The site on this target poses a mixed chemical problem. Its centre is a greasy hollow, lined by aliphatic and aromatic side chains, which rewards a binder that can bury something apolar. Its rim is crowded with charge, mostly basic but with acidic residues interspersed, so a polar side chain may find a partner or a like charge within a short distance. A good binder has to fill the hollow and match the rim at once.

The target was an MmcQ/YjbR family DNA-binding protein from Streptomyces, and the sequence used may be one domain of it: MSASGDRLQDTARRAALALPDVSHGYPFTPGLDVYKVAGKVFLIVTDDPDEQIITVKCEPEHARAHVRGYASITPGRYLDKRHWISLGPGPGITERLITDAVEDSYDLVAERLPRPAPRVRRARRRRVVPEPPADPRRLRQGQ

The binder was a nanobody of 113 residues, numbered sequentially along the chain, and its starting sequence was: QVQLQESGGGLVQAGGSLRLSCAASGNTFSENMMGWYRQAPGKEREFVAAITDDGRTNYADSVKGRFTISRDNAKNTVYLQMNSLKPEDTAVYYCASKFGEYWGQGTQVTVSS

Co-folded model of the target and the binder:
């Protein structure tokens, strides 16, 4: 389900404010609401009724895939085009996609923090320990 | 780590012109939106102008038509051309990158009547 521009931006703001240690404000212009963690930008909300976009950090390969796969996702404004994307309302721009994009951006930026809270809990990613019934719980060979 | 260094400030009579420069060291400049802010005595720091990496610009209403922001990505430098200066433009001018993640030390501009 695609989101309108207002809903896109409201969704992004809520997702950002649900994350720890987030601050935000308008450091450059009244039209750009900038969200930071540890002094580093992870989300920009463009407060312009004619251009209701958000801008988030994204891994370069994922960024290119998004730009190719979504009509309303473009290389990021304001920051480097390899690591940032801008999302506008449009086909496929769901609240889930928006929330995931904000959380992923936060995680990328927060990687420099000593011990960030686990963010991706829904599909979980765990270090594989020696698997009991499915796989060998034994030490690796080749040693 | 990033350093921003402003230069070009000074004393100028009303109606005059100055060109400020902001040189960046490190690799934060070429892909980032850059901006100029100013702070007059007893006032909050205020936005003056910004420029994206591809040259799109935005200005505070108080300086539109008088100030021009530009950049030279090969030199990692952003400029502020200030024309038709007024006493109310008197302030310390700061360069900033990445929406205030990095700031310069500031350069004084004083406009006398």
């Amino acid at each position: 389900m695609s989101a309108s521009g207002d809903r896109l931006q409201d969704t992004a703001r809520r997702a950002a404010l649900a994350l720890p240690d987030v601050s935000h404000g308008y450091p450059f212009t009244p039209g750009l609401d900038v969200y930071k963690v540890a002094g580093k930008v992870f989300l920009i909300v463009t407060d312009d009724p004619d251009e209701q976009i958000i801008t988030v950090k994204c891994e370069p390969e994922h960024a290119r895939a998004h730009v190719r796969g979504y009509a309303s996702i473009t290389p990021g404004r304001y920051l480097d085009k390899r690591h940032w994307i801008s999302l506008g309302p449009g086909p496929g721009i769901t609240e889930r996609l928006i929330t995931d994009a904000v959380e992923d951006s936060y995680d990328l930026v927060a990687e420099r923090l000593p011990r960030p809270a686990p963010r991706v809990r829904r599909a979980r990613r765990r270090r594989v320990v020696p698997e009991p019934p499915a796989d060998p719980r034994r030490l690796r060979q080749g040693q | 780590q990033v350093q921003l260094q402003e230069s070009g400030g000074g004393l100028v009579q009303a109606g005059g012109s100055l060109r400020l420069s902001c040189a960046a060291s490190g690799n934060t400049f070429s892909e980032n939106m850059m901006g100029w802010y100013r702070q007059a005595p007893g006032k909050e720091r205020e936005f003056v102008a910004a420029i994206t990496d591809d040259g799109r610009t935005n200005y505070a209403d108080s300086v539109k038509g008088r100030f021009t922001i530009s950049r030279d990505n090969a030199k990692n430098t952003v400029y502020l051309q200030m024309n038709s200066l007024k006493p109310e433009d008197t302030a310390v001018y700061y360069c900033a990158s990445k929406f205030g993640e990095y700031w310069g030390q500031g350069t004084q501009v004083t406009v006398s009547s």

No binding was measured here; the structures and every effect on affinity are a model's predictions.

In the starting model, F99 in CDR3 filled the hollow, packing on the target's F28, L32, V34, V41, I44, Y78 and L79, while its backbone hydrogen-bonded to K36. M33 in CDR1 and A50 in CDR2 added apolar contact around F28, as did framework residues Y37 and F47. At the rim, D53 in CDR2 formed a salt bridge with the target's K81, and E101 in CDR3 lay against K40 and V41. Two binder residues sat near like charges: E31 beside D80, and R56 beside R77.

## Variant 1: E31R with G100Y

Two changes were made together. In CDR1, E31 packed on the target's D80 despite the shared negative charge, and E31R reversed its sign. In CDR3, G100 made only glancing contact with F28 and K36, and G100Y gave it a large aromatic side chain.

For binding to the target, the pair was predicted to be severely detrimental, and the working design stayed as it was. Neither new side chain could be placed with confidence, so the model offers no contact to explain the loss. Bulk at position 100 and reversed charge at position 31 are both possible causes, and the variant cannot separate them.

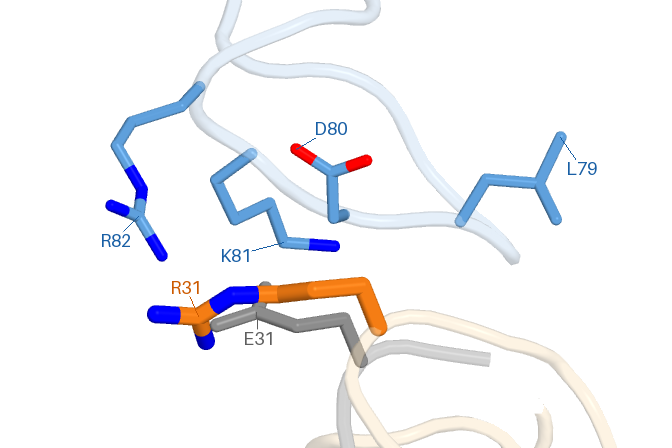
Close-up of E31R, with the old side chain in gray, the new one in orange and the target's L79, D80, K81 and R82 in blue, the variant laid onto the earlier design's pose. Here and below, any dashes link polar atoms that lie close in one sampled model; only those that persist from model to model count as bonds in the text.

## Variant 2: R56K

R56 in CDR2 sat close to the target's R77, positive against positive. The change to lysine kept the charge but altered the shape and size of the group carrying it.

Once R56K was made, the binder was predicted to grip the target more tightly than the working design did, and K56 was carried forward. The lysine made no steady contact with the target. Elsewhere, T28 came to pack on D80, and Y37 lost its hydrogen bond to the backbone of F28. The likely reason is relief of the crowding between like charges at R77.

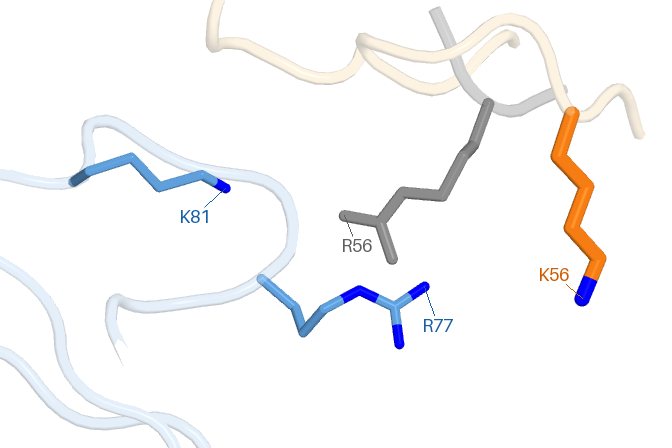
Close-up of R56K, with the target's R77 and K81.

## Variant 3: T28L with N58Y

Again two changes came together. T28 in CDR1 packed on the target's D80, and T28L made it apolar. N58 in CDR2 packed on T29, hydrogen-bonded to it, and also hydrogen-bonded to the backbone of F28; N58Y exchanged this small polar group for a large aromatic one.

With the working design as the baseline, the pair was predicted to raise affinity for the target, and both changes were kept. The pose shifted. L28 had no steady contact, whereas Y58 packed on T29 and L32. N32 gained a hydrogen bond to the backbone of D80, and K56 a salt bridge with D48; E31 no longer sat near D80 as a like charge, and A96 lost its packing on F28. The added apolar surface of Y58 probably helped, but the gain belongs to the pair.

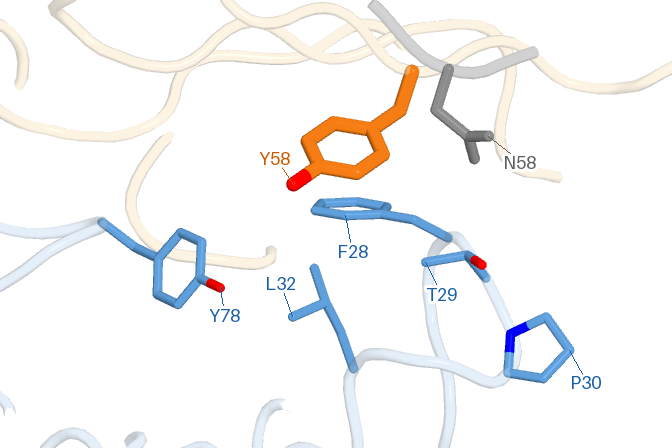
Close-up of N58Y, with the target's F28, T29, P30, L32 and Y78.

## Variant 4: F99W

F99 in the working design packed on F28, V34, V41, I44, Y78 and L79 of the target, and its backbone hydrogen-bonded to K36. F99W kept the aromatic character but enlarged the side chain.

If F99W was made, the binder was predicted to bind the target much worse, so F99 was retained. Yet W99 touched more of the target, adding P27 and L32 and keeping the backbone bond to K36. The pose shifted, and two interactions disappeared elsewhere: the salt bridge from D54 to R77 and the hydrogen bond from E101 to the backbone of V41. Tryptophan was probably too large for the hollow without disturbing its surroundings.

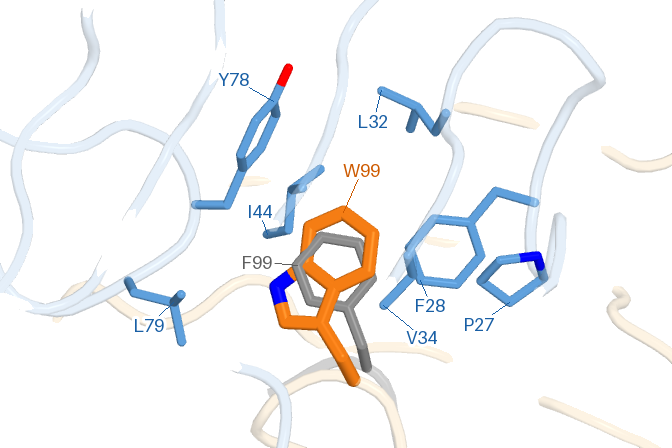
Close-up of F99W, with the target's P27, F28, L32, V34, I44, Y78 and L79.

## Variant 5: A50G with F99T

A50 in CDR2 packed on the target's F28, and A50G removed its methyl group. F99, still filling the hollow as before, became a small polar threonine.

For binding to the target, this pair was predicted to be strongly detrimental, and neither change was kept. G50 made no steady contact, and T99 packed only on F28, losing the rest of the hollow and the backbone bond to K36. The pose shifted, with Y37 now packing on P27 and K56 forming a salt bridge with E51, but these gains did not compensate. Lost apolar burial is the likely cause, though the shares of the two changes remain unknown.

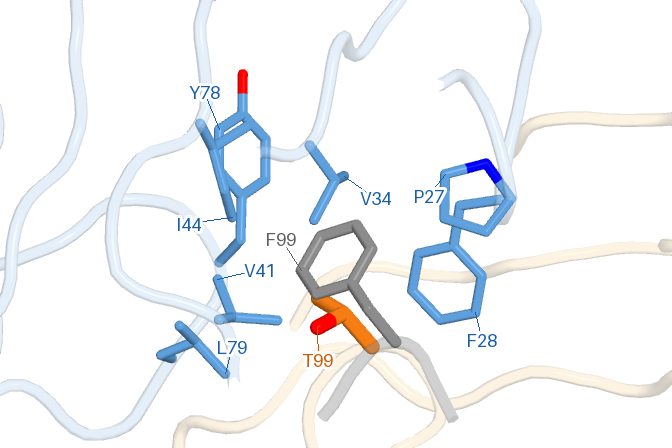
Close-up of F99T, with the target's P27, F28, V34, V41, I44, Y78 and L79.

## Variant 6: E31Y

E31 now packed on the target's K81 and hydrogen-bonded to its backbone. E31Y replaced the acid with a neutral aromatic side chain.

Once E31Y was made, the binder was predicted to grip the target more loosely than the working design did, and E31 stayed. Y31 still packed on K81, but the hydrogen bond was gone and the pose had shifted. Loss of the negative charge beside a lysine offers a plausible reason.

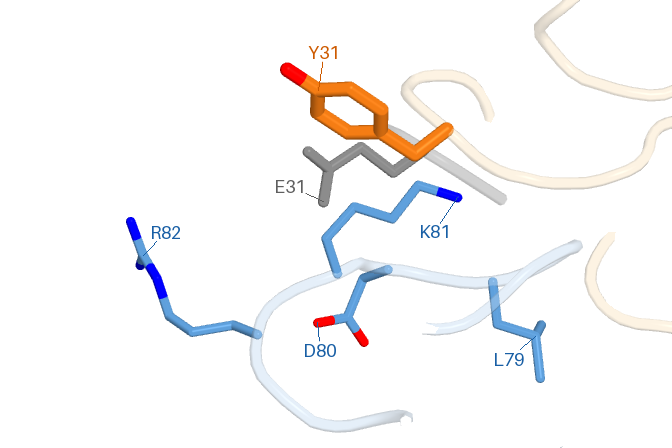
Close-up of E31Y, with the target's L79, D80, K81 and R82.

## Variant 7: M33R

M33 in CDR1 packed on the target's F28 and Y78, and its backbone paired with that of Y78. M33R put a long, charged side chain in its place.

With the working design as the baseline, M33R was predicted to lower affinity for the target, and it was not adopted. The backbone pairing survived. R33 hydrogen-bonded to T29 and packed on T29 and L32, but the contacts with F28 and Y78 were lost. A positive charge probably suits this largely apolar setting less well than methionine.

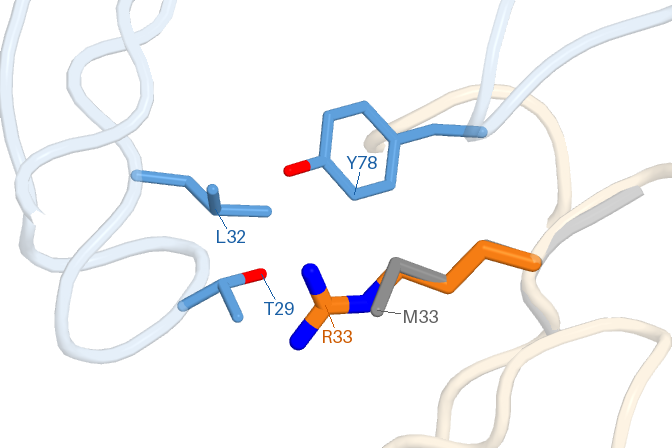
Close-up of M33R, with the target's T29, L32 and Y78, the old binder laid onto the new pose.

## Variant 8: S30F

S30 in CDR1 lay at the edge of the interface, only grazing the target's D80. S30F replaced a small polar side chain with a large apolar one.

If S30F was made, the binder was predicted to bind the target better, and F30 joined the working design. The new side chain touched D80 as slightly as the old one had. The only other recorded difference was that K56 no longer sat near R77 as a like charge. The contacts do not adequately explain the gain.

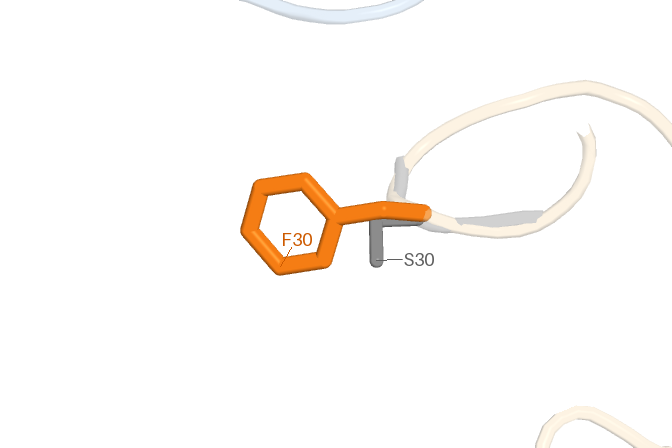
Close-up of S30F, where no target residue is close enough to be drawn.

## Variant 9: F99L

F99 still packed on F28, V34, V41, I44, Y78 and L79, with its backbone bonded to K36. F99L kept the position apolar but gave up the aromatic ring.

For binding to the target, F99L was predicted to be markedly detrimental, and F99 was kept. L99 held F28, V41, I44 and L79 but lost V34, Y78 and the backbone bond to K36. M33 gained packing on L32, and A96 on F28, while E31 lost D80, Y58 lost L32, and K56 returned to the neighbourhood of R77. Leucine probably fills the hollow less completely than phenylalanine.

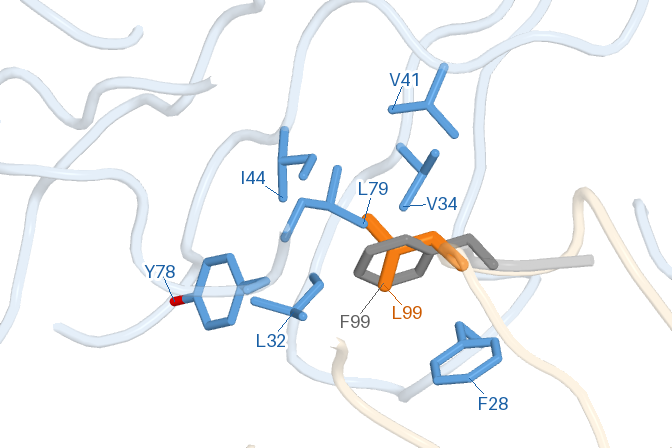
Close-up of F99L, with the target's F28, L32, V34, V41, I44, Y78 and L79.

## Variant 10: Y58D

Y58 in CDR2 packed on the target's F28, T29 and L32. Y58D exchanged the aromatic ring for a short, negatively charged side chain.

Once Y58D was made, the binder was predicted to grip the target far more loosely than the working design did, and Y58 remained. D58 only skimmed T29, P30 and G31. The salt bridge from D54 to R77 and the packing of E101 on V41 were also lost, and K56 again lay close to R77; M33 gained contact with L32. A small charged group could not replace the ring's apolar surface, which probably accounts for much of the loss.

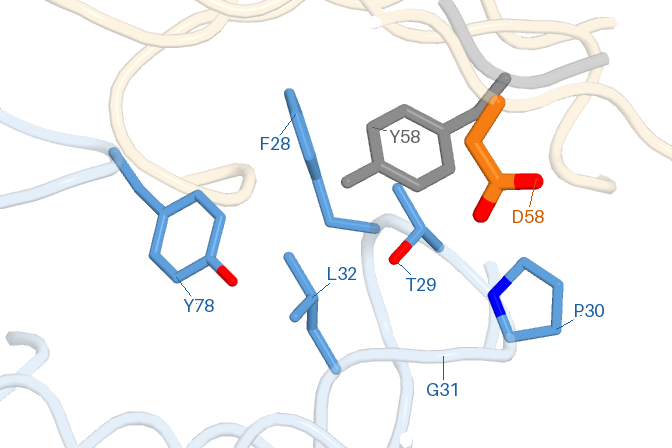
Close-up of Y58D, with the target's F28, T29, P30, G31, L32 and Y78.

## Variant 11: F99R

The hollow was tested once more. F99, with its contacts unchanged, was replaced by arginine, which is long and positively charged.

With the working design as the baseline, F99R was predicted to lower affinity for the target greatly, and it was dropped. R99 had no reliably modelled position, so no replacement contacts can be described. A positive charge is probably a poor fit for an apolar hollow with K36 and K40 nearby.

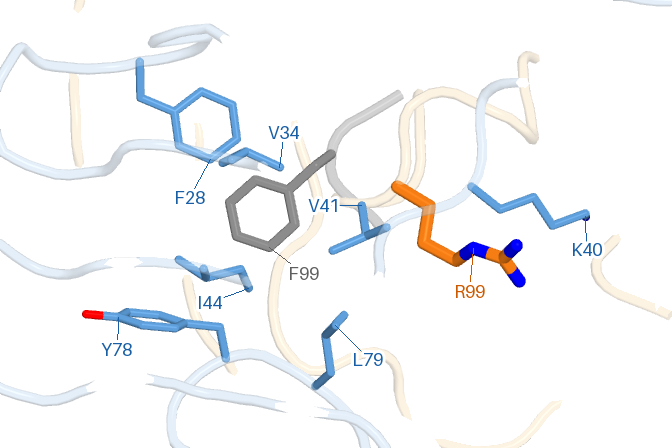
Close-up of F99R, with the target's F28, V34, K40, V41, I44, Y78 and L79, the variant laid onto the earlier design's pose.

## Variant 12: E31D

E31 now packed on both D80 and K81 of the target and hydrogen-bonded to the backbone of K81. E31D kept the negative charge on a shorter side chain.

If E31D was made, the binder was predicted to bind the target worse, and E31 was retained. D31 showed the same contacts as E31, so they do not explain the result. The shorter reach of aspartate may make those contacts less favorable.

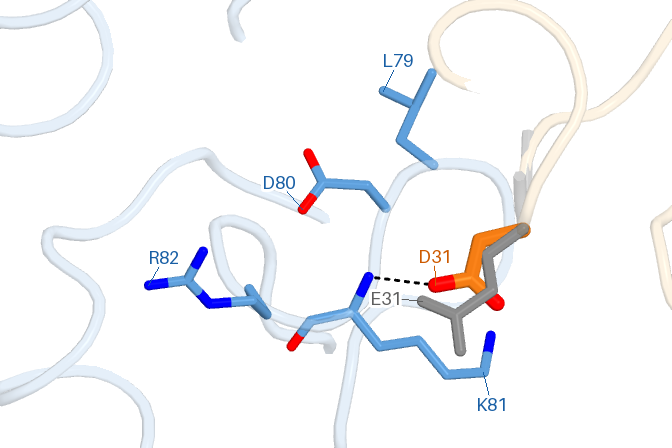
Close-up of E31D, with the target's L79, D80, K81 and R82.

## Variant 13: K98E

K98 in CDR3 packed on the target's L79. K98E reversed its charge while leaving a flexible side chain of moderate length.

For binding to the target, K98E was predicted to be highly detrimental, and K98 stayed. E98 still packed on L79, so that contact is not the explanation. Elsewhere, N32 lost its packing on L79 and E101 its packing on V41, while E31 again lay near D80 as a like charge. The reversal of charge is the likelier cause.

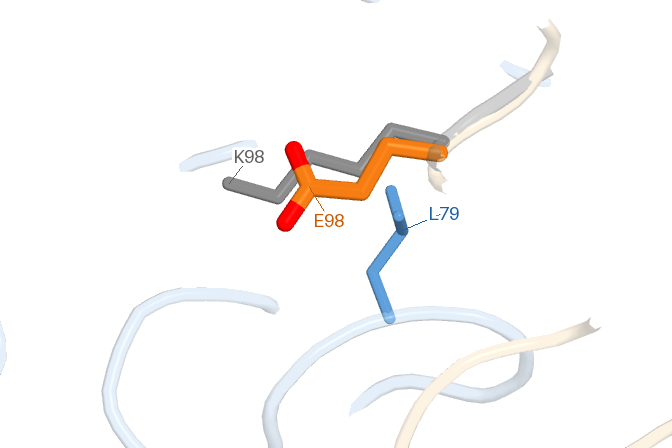
Close-up of K98E, with the target's L79.

## Variant 14: D53E

D53 in CDR2 formed a salt bridge with the target's K81. D53E preserved the charge and lengthened the side chain.

Once D53E was made, the binder was predicted to grip the target about as tightly as the working design did, and D53 was left in place. E53 kept the salt bridge and added a hydrogen bond to the backbone of Y78. M33 gained packing on L32, but N32 lost L79 and Y58 lost L32. These gains and losses may have offset one another.

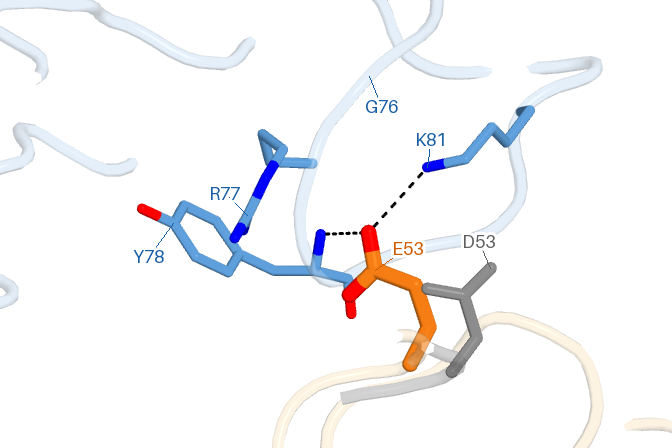
Close-up of D53E, with the target's G76, R77, Y78 and K81.

## Variant 15: E31Y on the later background

E31Y was tried again, now with F30 beside it. E31 packed on D80 and K81 and hydrogen-bonded to the backbone of K81.

With the working design as the baseline, E31Y was predicted to lower affinity for the target, and E31 was kept. Y31 packed on K81 alone, without the hydrogen bond. N32 lost L79, while M33 gained L32. As on the earlier background, the loss of negative charge near K81 is a reasonable explanation.

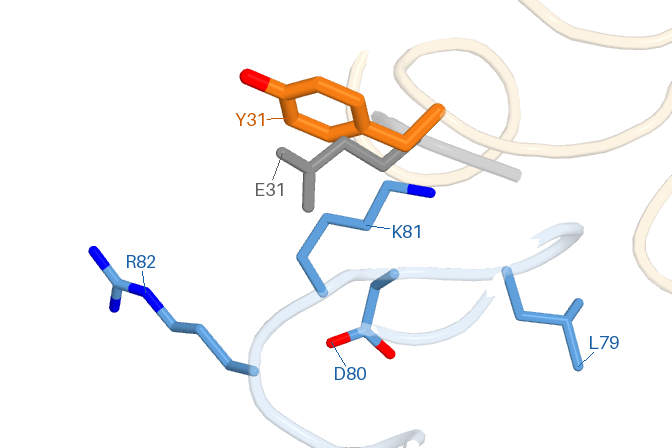
Close-up of E31Y on the later background, with the target's L79, D80, K81 and R82.

## The final design and what the target wants

The best design carried T28L, S30F, R56K and N58Y, and its predicted affinity was far better than that of the start: QVQLQESGGGLVQAGGSLRLSCAASGNLFFENMMGWYRQAPGKEREFVAAITDDGKTYYADSVKGRFTISRDNAKNTVYLQMNSLKPEDTAVYYCASKFGEYWGQGTQVTVSS

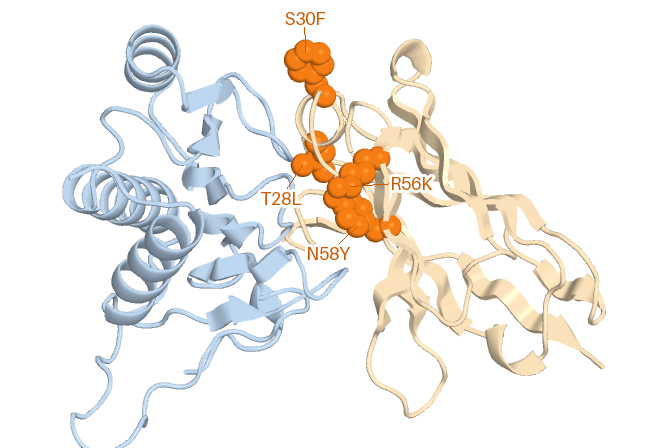
The whole final complex, with the target in pale blue, the binder in pale orange and the side chains that differ from the start as orange spheres.

The predictions favor phenylalanine at position 99 above all. Tryptophan, leucine and arginine each brought a large predicted loss, as did threonine alongside A50G, so the hollow seems to want an aromatic side chain of just this size. Around it, they favor an apolar residue such as methionine at 33 and tyrosine at 58. Y58D supports the value of the ring, although the original gain from N58Y came together with T28L.

At the rim, charge and length both appear to matter. Glutamate was favored at 31 over aspartate and tyrosine; arginine there was tried only with G100Y. Position 53 tolerated either acid opposite K81, position 98 favored lysine over glutamate, and position 56 favored lysine over arginine near R77. Phenylalanine at 30 was also favored, for reasons the contacts leave open. What the predictions advise against is charge in or beside the hollow, an oversized ring at 99, and reversal of the positive charge at 98.